Reshaping a nanobody against a DUF2190 family protein

The starting design was a nanobody of 114 residues, modelled against a DUF2190 family protein with its second binding loop, CDR2, and the neighbouring framework lying across the target's strands. Every effect described here comes from computed structures and their computed ranking, and none has been confirmed by experiment.

The target sequence: MATLTVQQTSLTGLNPAFGAAAAGGDEFVNSGKAVLYVKNGSAGAVTVTVNSQTACNYGFDHDAEVSVPASGERVIGPFPKSRFDDAAGKVQVTYSGVTSVTVAVLEVA

The starting nanobody: QVQLQESGGGLVQAGGSLRLSCAASGSSFEILLMGWYRQAPGKQREFVAISLGYFPIPAGSVKGRFTISRDNAKNTVYLQMNSLEPEDTAVYYCNVQDEFNEYWGQGTQVTVSA

Predicted starting complex, target first:
Amino acid sequence: MATLTVQQTSLTGLNPAFGAAAAGGDEFVNSGKAVLYVKNGSAGAVTVTVNSQTACNYGFDHDAEVSVPASGERVIGPFPKSRFDDAAGKVQVTYSGVTSVTVAVLEVA
Amino acid sequence: QVQLQESGGGLVQAGGSLRLSCAASGSSFEILLMGWYRQAPGKQREFVAISLGYFPIPAGSVKGRFTISRDNAKNTVYLQMNSLEPEDTAVYYCNVQDEFNEYWGQGTQVTVSA
Repeated sequence: MATLTVQQTSLTGLNPAFGAAAAGGDEFVNSGKAVLYVKNGSAGAVTVTVNSQTACNYGFDHDAEVSVPASGERVIGPFPKSRFDDAAGKVQVTYSGVTSVTVAVLEVA
Repeated sequence: QVQLQESGGGLVQAGGSLRLSCAASGSSFEILLMGWYRQAPGKQREFVAISLGYFPIPAGSVKGRFTISRDNAKNTVYLQMNSLEPEDTAVYYCNVQDEFNEYWGQGTQVTVSA
């Protein structure tokens, strides 16, 4: 489990810093406007699971599951606080595999 | 009820350009993210570009060829697609997220012939 830094965009731009996805999962402090940018450099699809803390009224599973294609990218979010925050105000993320998977958490300042 | 109106798709020769637009209406909340994904037959839907507020994020595969822009007064996002290649052929789906919900367009076909 690793805590990702939430990186703020600015008028001068942001070059996001990507870190390796942690095998035990990642977490980040959630303002309700953060997004998770996932780059999958592996040869197979990777499922990213974002743990939901409450039921969704639209019939989705409690967790959000997103498949990121081989050699692909995905921006996931934003994450409404009432649905996704744990008791500490953080979002919890797990991965079906972490080989060549990098992640960054972004939001507009 | 949020509604998405997509336009701008079609058939174009390789090396050509198209501009997609997507207008969102009916949202009572701040729209945080607008952009596009695409899906070719037999493939998973893949990220193309989003505008996170004013900040553009193109996928690596289209960076330098596709430019995303947003008119916040009209809640409309545009995707300028230049130097199109046959591999860009797909159905392009508008994606919009407000503070609470995600919305998807019906899709617009883009076909790039050799």

Residues are numbered sequentially along each chain, not by an antibody scheme. From CDR2, Ile50, Leu52, Tyr54, Phe55 and Ile57 covered a largely nonpolar surface that included the target's Leu14, Val35, Tyr37, Val75 and Val108. From the framework, Phe47 lay against the same surface, the nanobody's own Tyr37 hydrogen bonded to target Arg74, and the backbone of Gly60 bonded to target Glu73. Leu32 in CDR1 rested on target Pro78. Each candidate made one substitution in the running best, which began as this design.

The first candidate changed proline 58 to tyrosine in CDR2, where the proline grazed target Tyr37. Predicted binding was reduced, tentatively, as the complex no longer had a dependable pose. So faint a contact explains little, though a large ring may have been hard to fit at this spot.

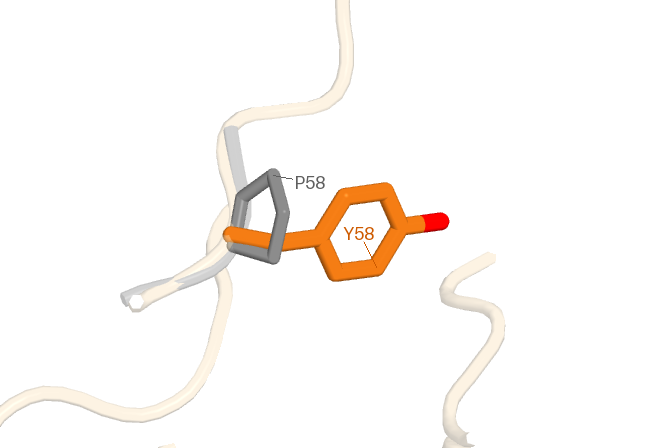
Proline 58 to tyrosine, with no target residue near enough to draw; in the close-ups the old side chain is gray, the new one orange and target residues blue. Throughout, dashed lines are the polar contacts of just the one model drawn; the text counts only contacts that most of the models share.

Next came phenylalanine 100 to tyrosine in CDR3, where the phenylalanine had no consistent contact with the target. The outcome was no real change in predicted binding. The tyrosine brushed target Pro80, and the nanobody's Leu52 picked up target Leu106, but the added hydroxyl appeared to find no partner. The starting design stayed.

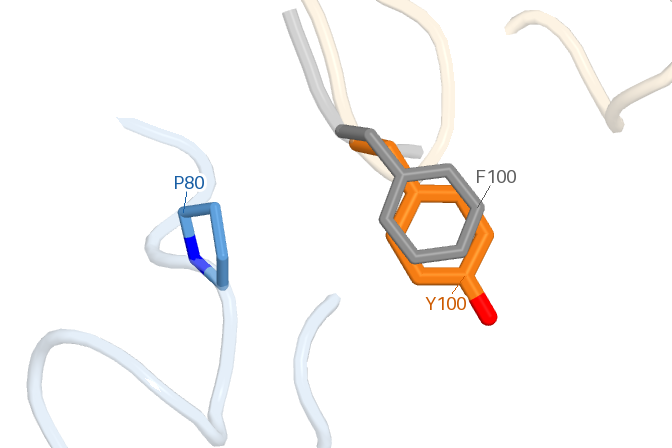
Phenylalanine 100 to tyrosine, with target Pro80.

Another candidate changed phenylalanine 55 to leucine, replacing a CDR2 ring that lay against target Thr9, Gly13 and Leu14. What followed was a predicted impairment, with no trustworthy placement of the nanobody. Leucine is also hydrophobic, so the loss suggested that this patch needs the breadth of a flat ring.

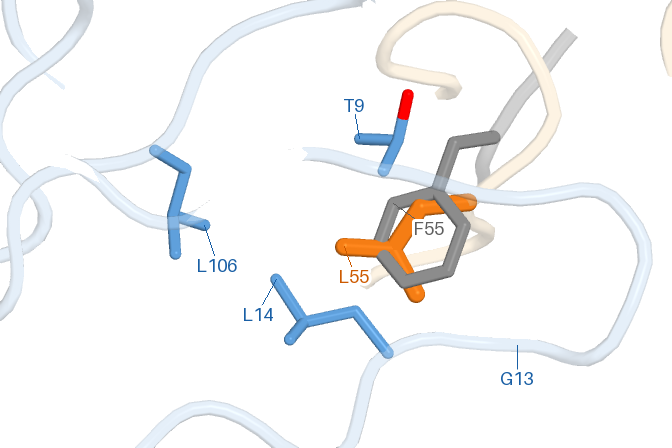
Phenylalanine 55 to leucine, with target Thr9, Gly13, Leu14 and Leu106.

In CDR3, glutamine 97 to lysine altered a residue that only skimmed the target's loop at Gly77 and Pro78. With lysine in place, predicted binding rose. The new side chain hydrogen bonded to the backbone of Gly77 and settled against Pro78. Elsewhere, the nanobody's Arg45 gained a backbone hydrogen bond with target Arg74, its Tyr37 lost the bond to that arginine, and its Leu52 reached target Leu106. Lysine probably suited the site because its long carbon chain can lie along a proline while its amine reaches a backbone carbonyl. This candidate became the running best.

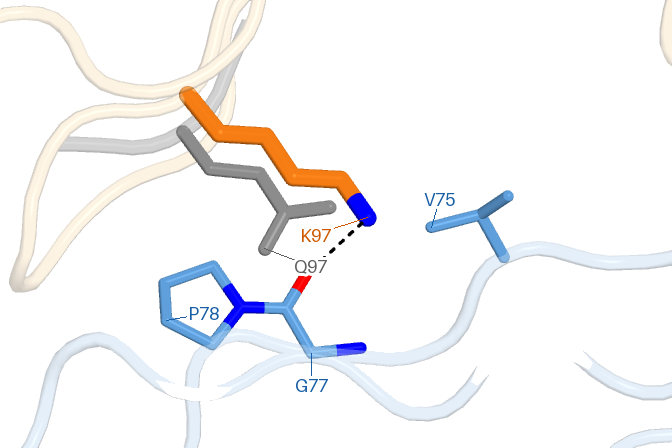
Glutamine 97 to lysine, with target Val75, Gly77 and Pro78.

Back in CDR2, isoleucine 57 to tyrosine replaced a side chain that rested on target Tyr37. Binding was predicted to be greatly reduced, and the nanobody could not be placed reliably. The space beside the target's ring may have held a compact branched residue but been too tight for a second ring.

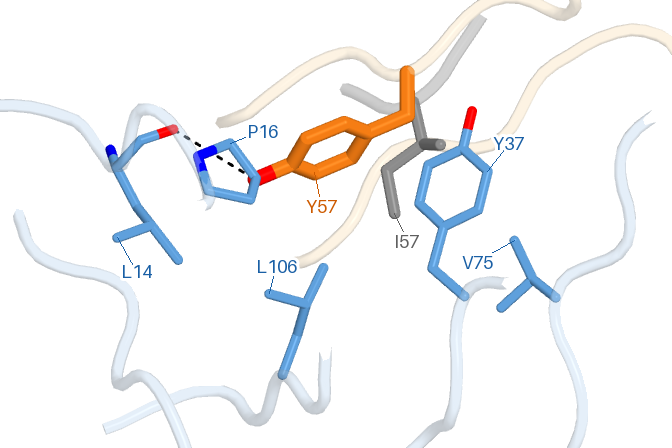
Isoleucine 57 to tyrosine, with target Leu14, Pro16, Tyr37, Val75 and Leu106.

Phenylalanine 100 to tyrosine was then tried alongside Lys97, with the phenylalanine still lacking a regular partner on the target. The computed outcome was no real change in binding. The tyrosine made no lasting contact either, which suggested that the hydroxyl had little to do there. Phenylalanine was kept.

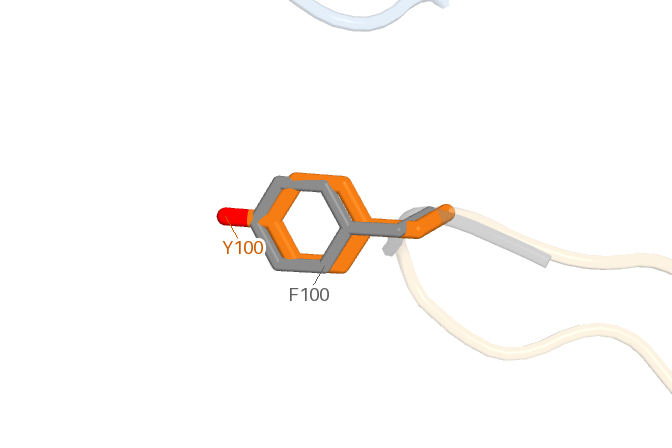
Phenylalanine 100 to tyrosine, with no target residue near enough to draw.

The next candidate changed leucine 33 to lysine in CDR1, where the leucine lightly met target Val35, Gly77 and Pro78. A severe impairment of predicted binding followed, and no convincing pose emerged. Lysine may have brought a charge into a sheltered, nonpolar space, or too close to the nanobody's Lys97. Light contact evidently did not mean that the position would accept anything.

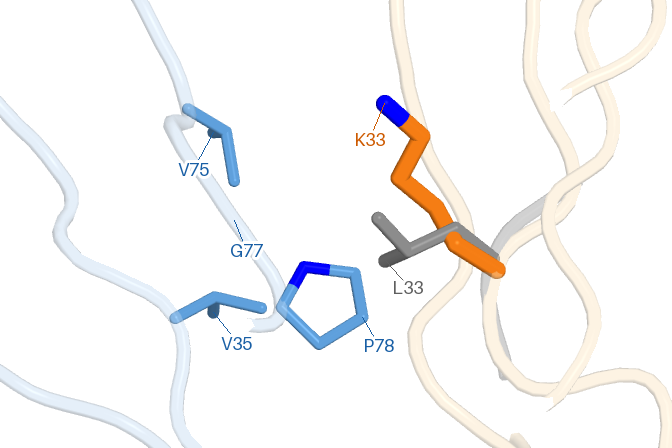
Leucine 33 to lysine, laid onto the earlier design's pose, with target Val35, Val75, Gly77 and Pro78.

Leucine 52 to lysine altered a CDR2 residue nestled among target Val35, Leu106 and Val108. With this substitution, predicted binding fell steeply and the pose became uncertain. Those three hydrocarbon side chains offer nothing to replace the water that a charged amine gives up on burial, which was the likely cost.

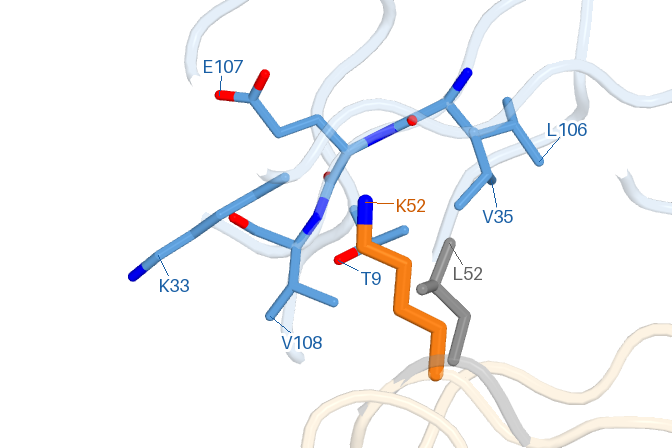
Leucine 52 to lysine, laid onto the earlier design's pose, with target Thr9, Lys33, Val35, Leu106, Glu107 and Val108.

Farther along CDR2, alanine 59 to serine added a hydroxyl to a residue in glancing contact with target Glu73. Binding was tentatively predicted to be unchanged. Serine can hydrogen bond to glutamate, but here it kept only the same faint contact, perhaps because both groups were well served by water. The alanine stayed.

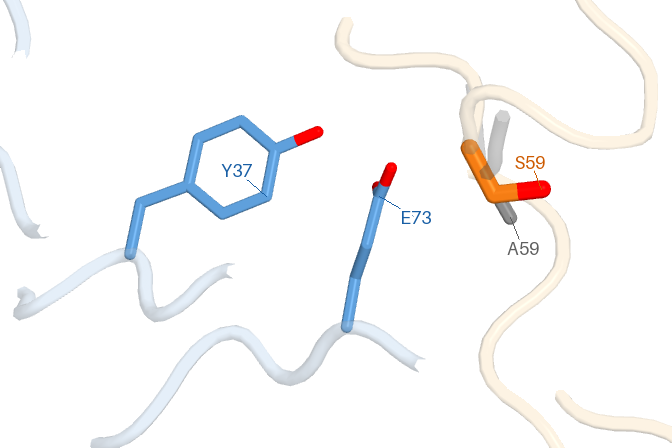
Alanine 59 to serine, with target Tyr37 and Glu73.

Beside it, proline 58 to serine replaced a residue that now brushed target Tyr37 and Glu73. The outcome was no appreciable change in modelled binding. Serine kept both light contacts, although the backbone bond between the nanobody's Arg45 and target Arg74 disappeared. Since serine was tolerated, the earlier trouble with tyrosine more likely came from its bulk than from losing proline's rigidity. The running best kept its proline.

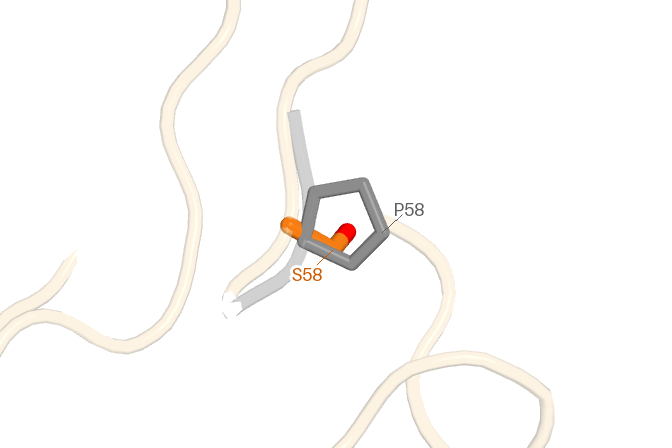
Proline 58 to serine, with no target residue near enough to draw.

Leucine 52 to threonine returned to the side chain seated among target Val35, Leu106 and Val108. A large predicted impairment followed, again without a credible pose. Threonine is uncharged, but it is shorter than leucine and carries a hydroxyl. Together with the lysine result, this suggested that the site needs a nonpolar side chain long enough to fill it.

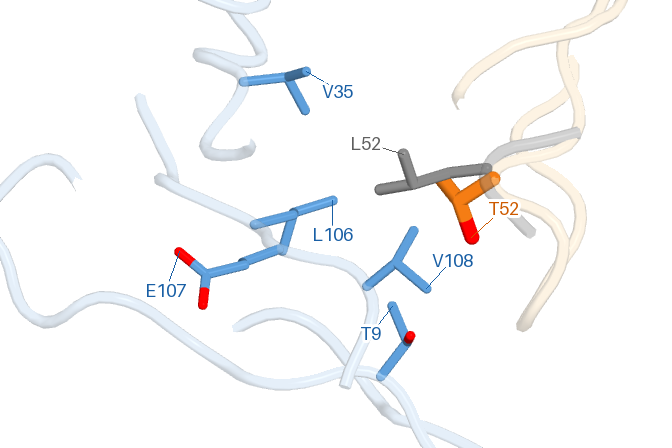
Leucine 52 to threonine, laid onto the earlier design's pose, with target Thr9, Val35, Leu106, Glu107 and Val108.

Lysine 97 to aspartate changed the residue that bonded to the backbone of target Gly77 and lay along Pro78. With aspartate there, predicted binding fell sharply, and no reliable arrangement of the complex was found. Aspartate is short and normally cannot donate a hydrogen bond, so it probably offered neither the reach nor the right chemistry for a backbone carbonyl.

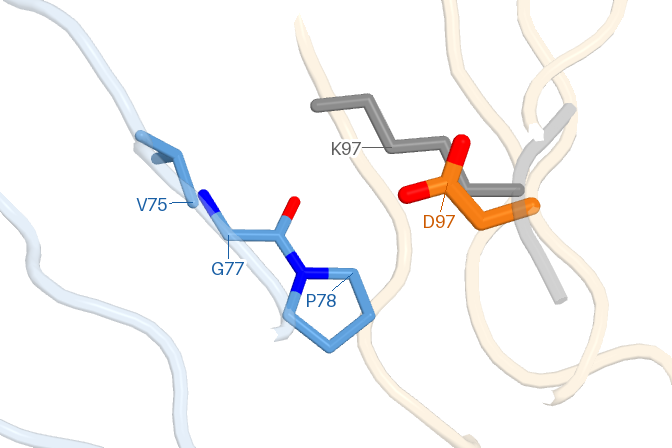
Lysine 97 to aspartate, laid onto the earlier design's pose, with target Val75, Gly77 and Pro78.

Nearby in CDR3, glutamate 99 to lysine reversed the charge of a residue lying against target Lys33. Computed binding was reduced. The new lysine lost that contact and merely grazed target Pro80. No salt bridge had been seen for the glutamate, but exchanging general attraction for repulsion beside Lys33 was a plausible cause. The substitution was dropped.

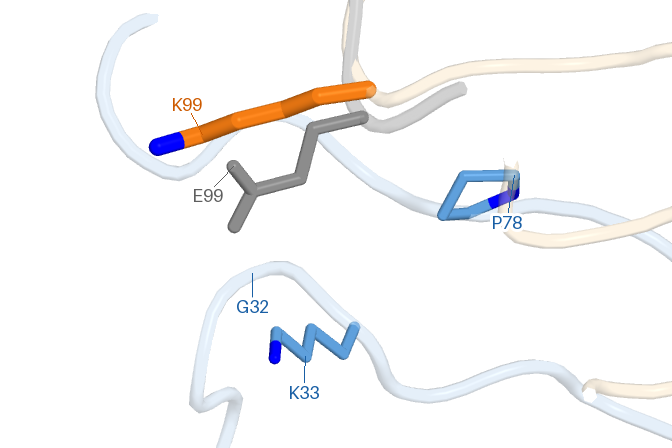
Glutamate 99 to lysine, with target Gly32, Lys33 and Pro78.

Isoleucine 50 to valine removed one carbon from a CDR2 side chain pressed against target Val75. The outcome was a large gain in predicted binding. Valine met the same Val75, so the contacts alone did not explain it. One possibility was that isoleucine had been slightly too big, and that valine let the surrounding surfaces seat more comfortably. This candidate became the running best, carrying both Val50 and Lys97.

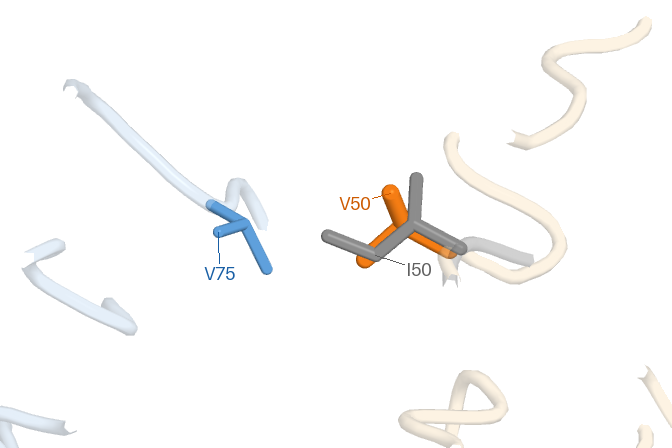
Isoleucine 50 to valine, with target Val75.

The following candidate changed lysine 97 to glutamine, putting the original residue where lysine held the backbone of target Gly77 and leaned on Pro78. An impairment of predicted binding followed. Glutamine only skimmed those two residues, and the bond to target Arg74 switched back from the nanobody's Arg45 to its Tyr37. This mirrored the earlier exchange and indicated that lysine still contributed with Val50 present, so it was retained.

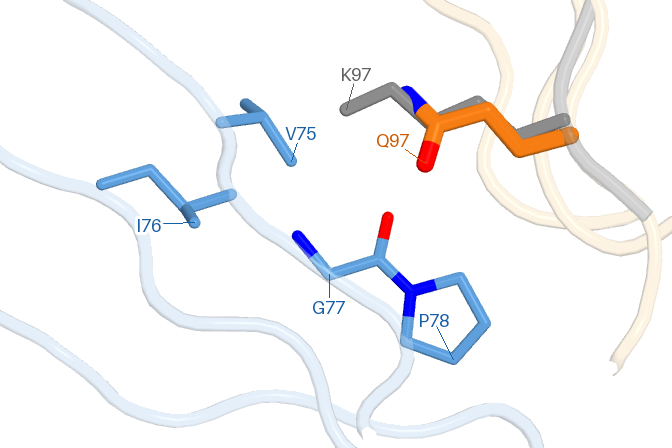
Lysine 97 to glutamine, with target Val75, Ile76, Gly77 and Pro78.

Phenylalanine 55 to tyrosine added a hydroxyl to the ring that now lay against target Thr9, Leu14 and Pro16. With tyrosine in place, predicted binding stayed level. It preserved those contacts and added a hydrogen bond to the backbone of Leu14, which may only have repaid the cost of taking the hydroxyl out of water. Given the loss with leucine, the ring itself seemed to be what mattered. Phenylalanine stayed.

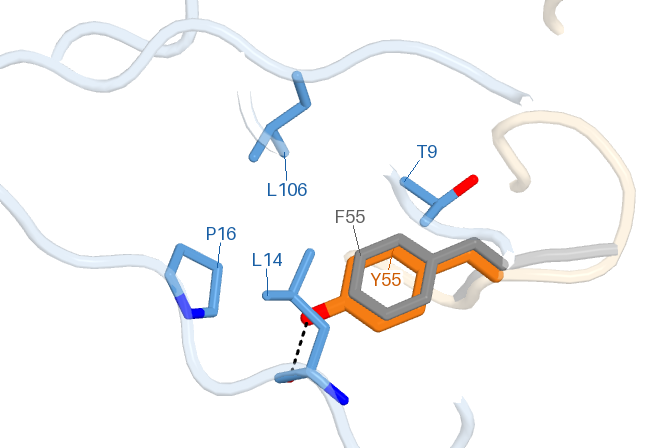
Phenylalanine 55 to tyrosine, with target Thr9, Leu14, Pro16 and Leu106.

The best design overall therefore carried two substitutions, glutamine 97 to lysine and isoleucine 50 to valine. Its predicted binding was far better than that of the start, though its interface was modelled with only moderate confidence. In that model, the nanobody's Glu30 also formed a salt bridge with target Lys33, its Leu33 rested on target Val35 and Val75, and its Phe100 met target Pro80.

The final nanobody: QVQLQESGGGLVQAGGSLRLSCAASGSSFEILLMGWYRQAPGKQREFVAVSLGYFPIPAGSVKGRFTISRDNAKNTVYLQMNSLEPEDTAVYYCNVKDEFNEYWGQGTQVTVSA

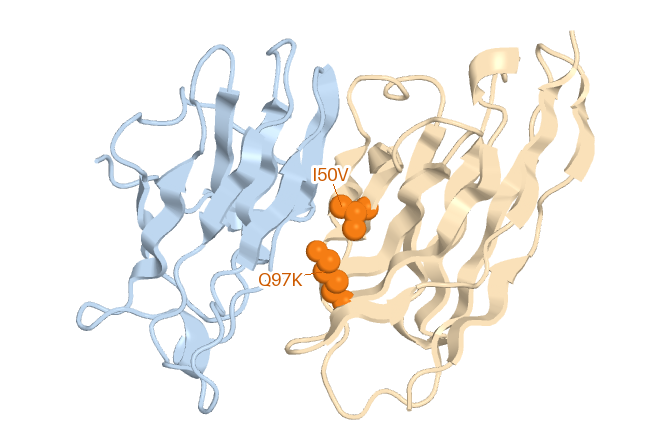
The whole final complex, with the target pale blue, the nanobody pale orange and the side chains that differ from the start as orange spheres.

Against this target, the predictions favored a closely fitted nonpolar core. That meant valine over isoleucine at nanobody position 50 against target Val75, leucine at 52 among target Val35, Leu106 and Val108, an aromatic ring at 55 by target Thr9, Leu14 and Pro16, and a compact hydrophobe at 57 beside target Tyr37. Beside that core they favored lysine at 97, able to reach the target's Gly77 backbone while lying along Pro78, and glutamate over lysine at 99 near target Lys33. The framework contacts with target Glu73, Arg74 and Val75 were never substituted directly, so their worth remained untested.

The predictions disfavored lysine at nanobody positions 33 and 52, a short polar residue at 52, a bulky ring at 57 or 58, leucine in place of the ring at 55, and an acid at 97. Serine at 58 or 59 and tyrosine at 55 or 100 were tolerated but brought no predicted gain.